# Fitting a nanobody to a PqqD family peptide chaperone

A site that mixes oily side chains, charges of both signs and exposed backbone poses an awkward chemical problem: a binder has to cover the nonpolar surface without leaving polar groups stripped of water and unpaired. Here that site belonged to the HPr-rel-A system PqqD family peptide chaperone from Oceanospirillales.

Target sequence: MTQVASCRFDLDPRIQLCALGDQLLAFHQASGDTHLLEGVAAELVNRLAEAPLTREALEQLDSTDLQISLSRLMMELDHLGIVRARECE

Starting nanobody: QVQLQESGGGSVQAGGSLRLSCVASGSTFSIRLMDWYRQAPGKQRELVAGISSDGSTVYGDFVKGRFTISRDNAKNTVYLQMDSLKPEDTAVYYCAAFSISGGRTASFYWGHGTQVTVSS

Folding the sequences together gives this model.
Amino acid sequence: MTQVASCRFDLDPRIQLCALGDQLLAFHQASGDTHLLEGVAAELVNRLAEAPLTREALEQLDSTDLQISLSRLMMELDHLGIVRARECE
Amino acid sequence: QVQLQESGGGSVQAGGSLRLSCVASGSTFSIRLMDWYRQAPGKQRELVAGISSDGSTVYGDFVKGRFTISRDNAKNTVYLQMDSLKPEDTAVYYCAAFSISGGRTASFYWGHGTQVTVSS
């Protein structure tokens, strides 16, 4: 199963964010789960707070220094309840 | 905090094999992604292989079929078996992980890298 089937990523609407220096606190209002995000994960979630991200946008965001699979990272954030991944049509 | 330590790098002749290991250590943590990246001089870092929390794997197009990623969850270790090595595989290989540590901190961690050199 390839993860390229997901085309759009949204911040879960029940997530409340609080910046703590270089870190980002993500609180899920329904479950009470709390995660402290750092680095690339925090950057992606901050961007999601402004607008949904498409798979195409993620491909353009790949950092030369990191060059990690951002879609796979987004899927892990979805599993944590922070991100909502949506399939292509 | 999670620390990643690579081992198994070195020099081999073309056609040879190497097995890289990466051990994750630290206080209370859960590993979500374990990946291998490589960077040759003057080139961009590129994904070699990755294994996700559900056990699914991915491979870079250039290495698929010659390399195999696997993990041992009990030892928090990921392996990269590299067979049929070519001089163009010469690079520093980095272990990387997305992990939850201390029960709540989610971050992406990098190892220091291990050199792989393949001679013709």

The structures were all modelled, so read every effect on binding as a prediction rather than a measurement. Numbering runs sequentially along each chain and follows no antibody scheme.

In the starting model, the binder's CDR1 and CDR2 faced target R72 and E76. CDR3 reached from the target's helices to its strand at L36, and the framework lay against the loop around target I68. Each step edited the working design, meaning the best one found so far.

## 1. S56A and S107T

Together, S56A and S107T were predicted to destabilize the complex. Binder S56, in CDR2, had no lasting contact, whereas S107 in CDR3 lay against target E38 and hydrogen-bonded to it. Threonine's extra methyl may have disturbed that geometry, but the variant could not be placed reliably, and neither edit was kept.

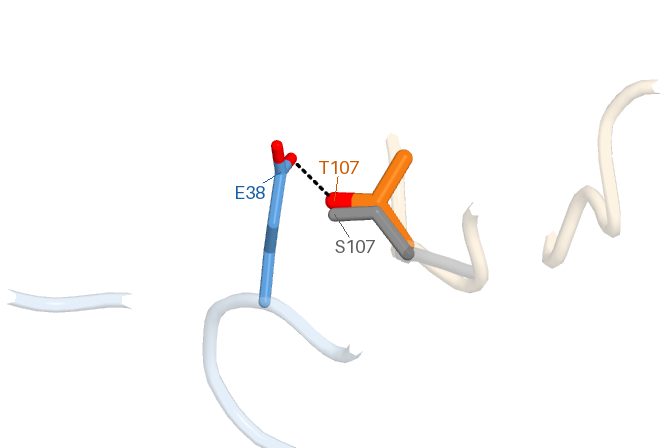
S107T beside target E38, with the old side chain in gray, the new one in orange and the target in blue. The close-ups each come from a single predicted structure, whose polar contacts are dashed; the discussion ignores those that don't recur across predictions.

## 2. F98L and I100L

The CDR3 edits F98L and I100L brought a large predicted loss. Binder F98 had nestled among target A41, L73, E76 and L77, while binder I100 touched target L80. Leucine preserves the oily character but changes the shape, so a poorer fit is plausible, although no dependable pose emerged to show it.

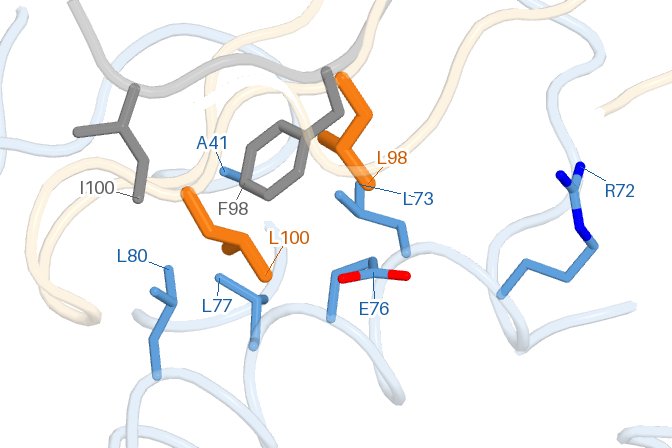
F98L and I100L overlaid on the earlier pose, near target A41, L73, E76, L77 and L80.

## 3. D35W and I100Y

With D35W and I100Y, the design was far inferior by the score. Tryptophan removed the charge behind the salt bridge from binder D35, in CDR1, to target R72. Tyrosine added bulk at the position facing target L80. Either could explain why the model found no convincing arrangement.

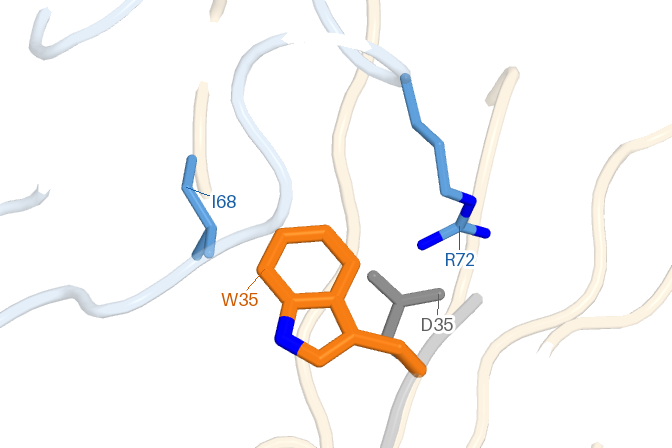
D35W superimposed on the earlier pose, with target I68 and R72.

## 4. F98I and A106E

Combining F98I with A106E was expected to hurt badly. Binder A106, in CDR3, had formed backbone hydrogen bonds with target L36 and E38, and a glutamate there might be repelled by E38. The ring at binder position 98 disappeared too, and the pose was uncertain, so the causes could not be separated. The starting nanobody remained the working design.

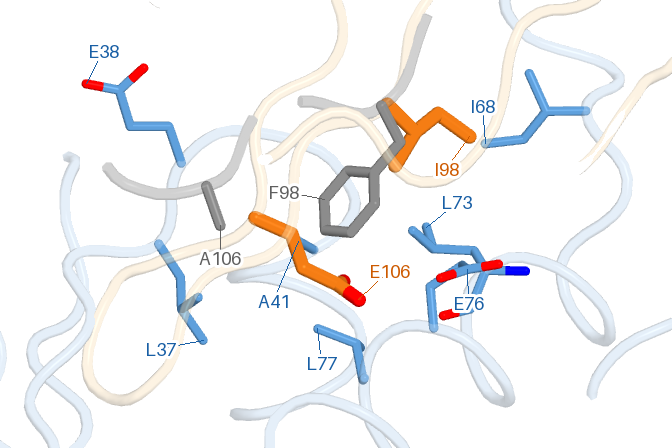
A106E and F98I laid onto the earlier pose, among target L37, E38, A41, L73 and L77.

## 5. R104Y

The single CDR3 edit R104Y gave a predicted gain. Arginine had held target L36 through a backbone hydrogen bond alone. Tyrosine kept that bond and also packed against the leucine. Its ring probably buried more nonpolar surface and may have sheltered the bond from water. R104Y entered the working design.

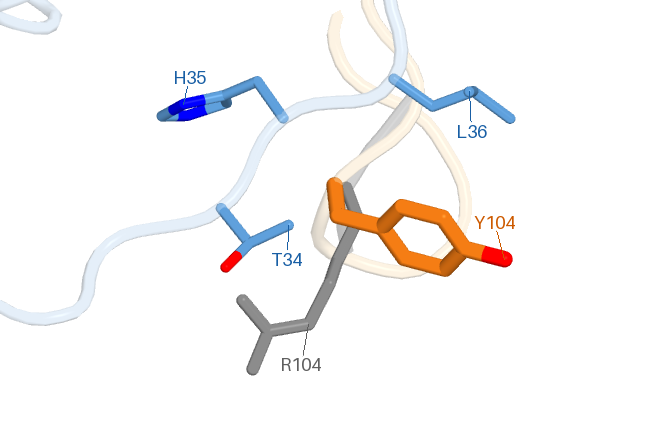
R104Y alongside target T34, H35 and L36.

## 6. Y104R and F108Y

The reversion Y104R, paired with F108Y, was inferior by the score. Arginine retained the backbone bond and touched target T34 and H35, but gave up the packing against target L36. In CDR3, binder Y108 reached target V40 as well as I68, and binder R45 gained a hydrogen bond to target Q67. The extra contacts apparently did not make up for the reversion, and the pair was dropped.

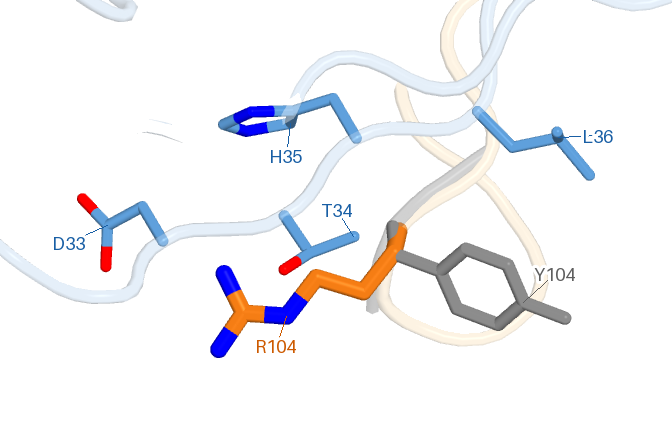
Y104R next to target D33, T34, H35 and L36.

## 7. S52Y and F98I

S52Y with F98I was predicted to be very harmful. Binder S52, in CDR2, had hydrogen-bonded to target R72, and tyrosine carries its hydroxyl much farther from the backbone. Isoleucine also replaced the F98 ring, which by now reached target L80 too. With no trustworthy pose, both edits remained suspects.

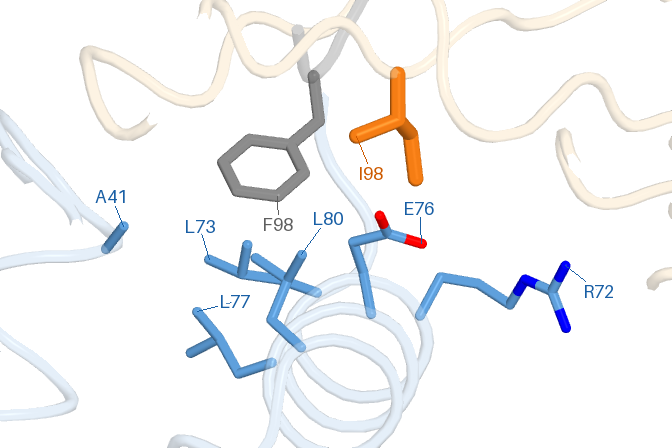
F98I surrounded by target A41, R72, L73, E76, L77 and L80.

## 8. R32Y and T105S

A large predicted loss followed R32Y and T105S. Binder R32, in CDR1, had formed a salt bridge with target E76, which neutral tyrosine cannot reproduce. Binder T105, in CDR3, had rested against target E38, and serine offers one methyl less for packing. The variant's own contacts were too uncertain to read.

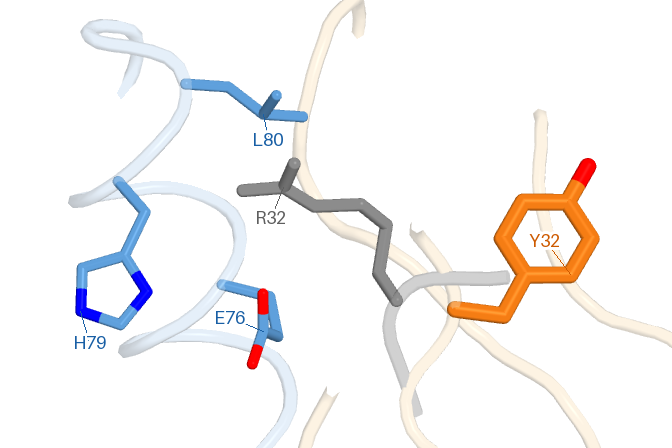
R32Y placed on the earlier pose, with target E76, H79 and L80.

## 9. T105S and S107G

T105S plus S107G was predicted to destabilize the complex severely. Both original side chains had leaned on target E38, and binder S107 had hydrogen-bonded to it. Afterwards, binder S105 only grazed target L36, and G107 hardly reached target E38. A new hydrogen bond from binder Y109 to that glutamate was apparently a poor substitute.

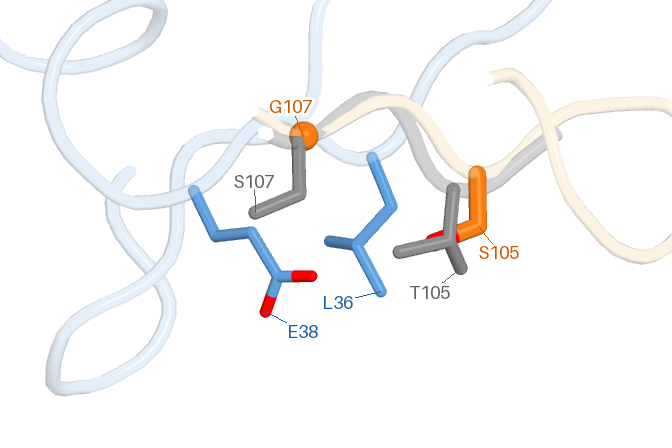
T105S and S107G with target L36 and E38.

## 10. S53T and F108S

The variant carrying S53T and F108S was far inferior by the score. Binder S53, in CDR2, had hydrogen-bonded to target E76, and a branched side chain might crowd that spot. Serine at binder position 108 removed a ring that had covered target I68. No reliable pose was available to distinguish these explanations.

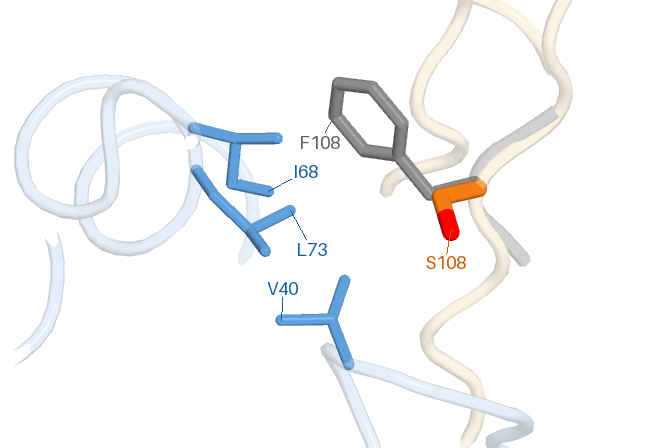
F108S overlaid on the earlier pose, near target V40, I68 and L73.

## 11. F98L and T105S

F98L and T105S together were expected to hurt greatly. Both trimmed binder side chains, one facing the target's leucine-rich helical patch and the other facing target E38. Lost packing is a reasonable guess, though the model could not settle where this variant sat.

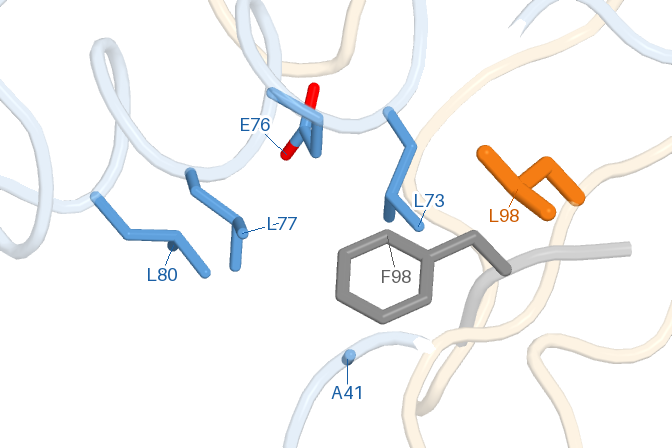
F98L facing target A41, L73, E76, L77 and L80.

## 12. Y104S

On its own, Y104S produced a large predicted loss. Serine only brushed target L36, and both the packing and the backbone hydrogen bond were gone. Since arginine and tyrosine had each supported that bond, a large side chain may help hold this part of CDR3 against the target's strand. The working design kept Y104.

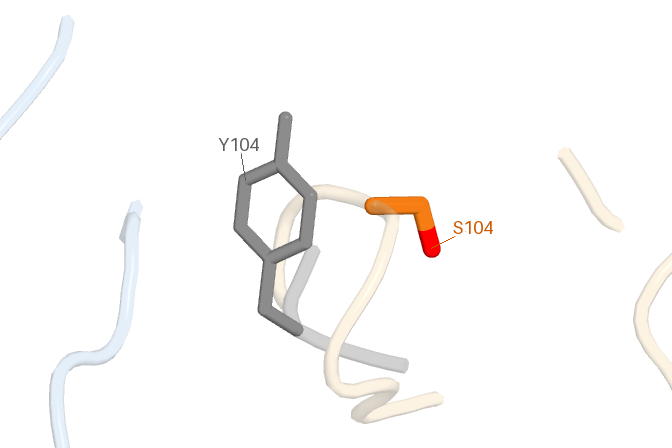
Y104S with the old binder laid onto the new pose and no target residue near enough to draw.

## 13. I31V and S99A

I31V in CDR1 and S99A in CDR3 were jointly predicted to be helpful. Neither position touched the target consistently, before or after, although binder Q44 in the framework gained contact with target Q67. The contacts at the edited sites do not explain the result. Both edits were carried forward.

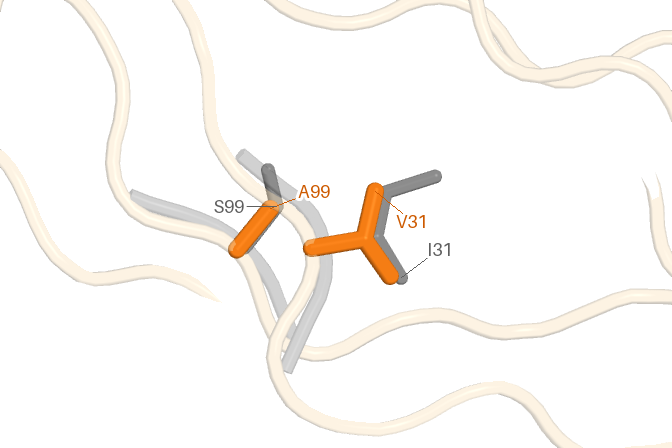
I31V and S99A, with no target residue close enough to appear.

## 14. R32Y and A106S

R32Y combined with A106S was predicted to be strongly harmful. The charge that paired with target E76 was again removed, while serine added a hydroxyl where the binder's backbone met target L36 and E38. The pose was unreliable. The echo of step 8 casts suspicion on R32Y, but it was never tested alone.

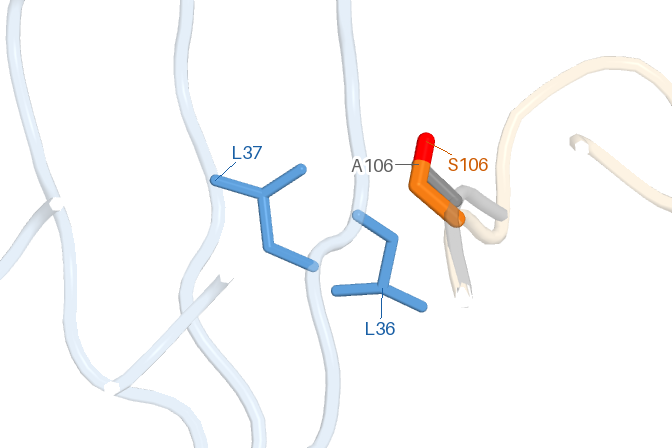
A106S beside target L36 and L37.

## 15. V58A and F108D

V58A and F108D were predicted to stabilize the complex. In CDR2, alanine kept only a trace of valine's contact with target R72. Binder D108 gave up the ring's contact with target I68, but stayed against target V40 and hydrogen-bonded to its backbone. V40 lies at the start of a helix, where free backbone NH groups often welcome a carboxylate, so this may have acted as a helix cap.

Elsewhere, binder R32 gained contact with target L80, and binder R45 met target L66 and bonded to the Q67 backbone, while binder Q44 left Q67. The credit cannot be assigned to one edit, and both joined the working design.

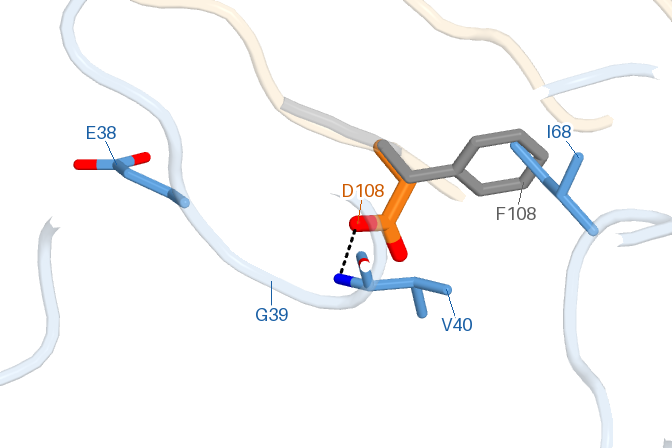
F108D near target E38, G39, V40 and I68.

## 16. F98L and T105S

Repeated on the updated working design, F98L and T105S gave a large predicted loss. This time the contacts were readable: binder L98 still touched target L73 and E76 but no longer reached A41, L77 or L80. Binder S105 hydrogen-bonded to target E38, while binder S107 lost its own bond there and D108 lost its packing against target V40. This suggests an underfilled patch and a shifted loop. Neither edit was kept.

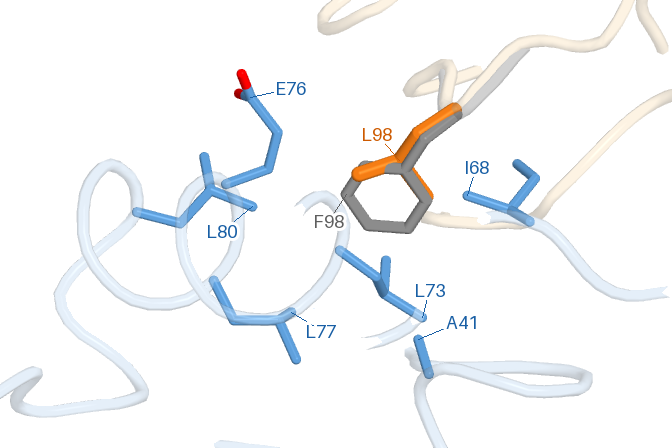
F98L among target A41, I68, L73, E76, L77 and L80.

## The resulting design

The best design came from step 15. It carried I31V, V58A, S99A, R104Y and F108D, was far superior to the start by the score, and had a confidently modelled interface.

Final sequence: QVQLQESGGGSVQAGGSLRLSCVASGSTFSVRLMDWYRQAPGKQRELVAGISSDGSTAYGDFVKGRFTISRDNAKNTVYLQMDSLKPEDTAVYYCAAFAISGGYTASDYWGHGTQVTVSS

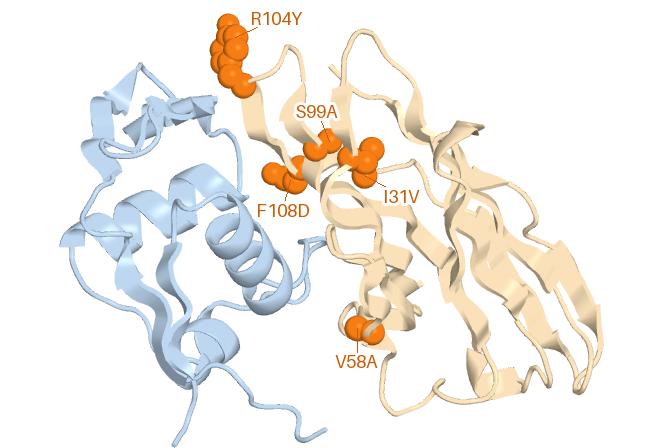
The whole final complex, with the target in pale blue, the binder in pale orange and side chains that differ from the start as orange spheres.

## What this target wants from a binder

The predictions favored an aromatic ring at binder position 98, spanning target A41, L73, L77 and L80, and tyrosine at binder position 104 against target L36. Only position 104 was tested in isolation, so the other preferences rest on paired edits and modelled contacts.

Around those rings, the favored design matched polar groups closely. Binder R32 and D35 supplied opposite charges for target E76 and R72, supported by the small hydroxyl side chains of binder S53 and S52. The backbone of binder Y104 and A106 paired with the target's strand, while binder T105 and S107 held target E38. Aspartate at binder position 108 suited the backbone of target V40. Framework residues, including binder Y37, R45 and W110, covered the target's loop from D62 to S69.

The predictions argued against shrinking binder Y104 to serine. They also disfavored designs that replaced F98 with leucine or isoleucine, put aromatics at binder positions 32, 35 or 52, or trimmed the side chains facing target E38. Even conservative swaps deserve a check of which contacts the new side chain can still reach.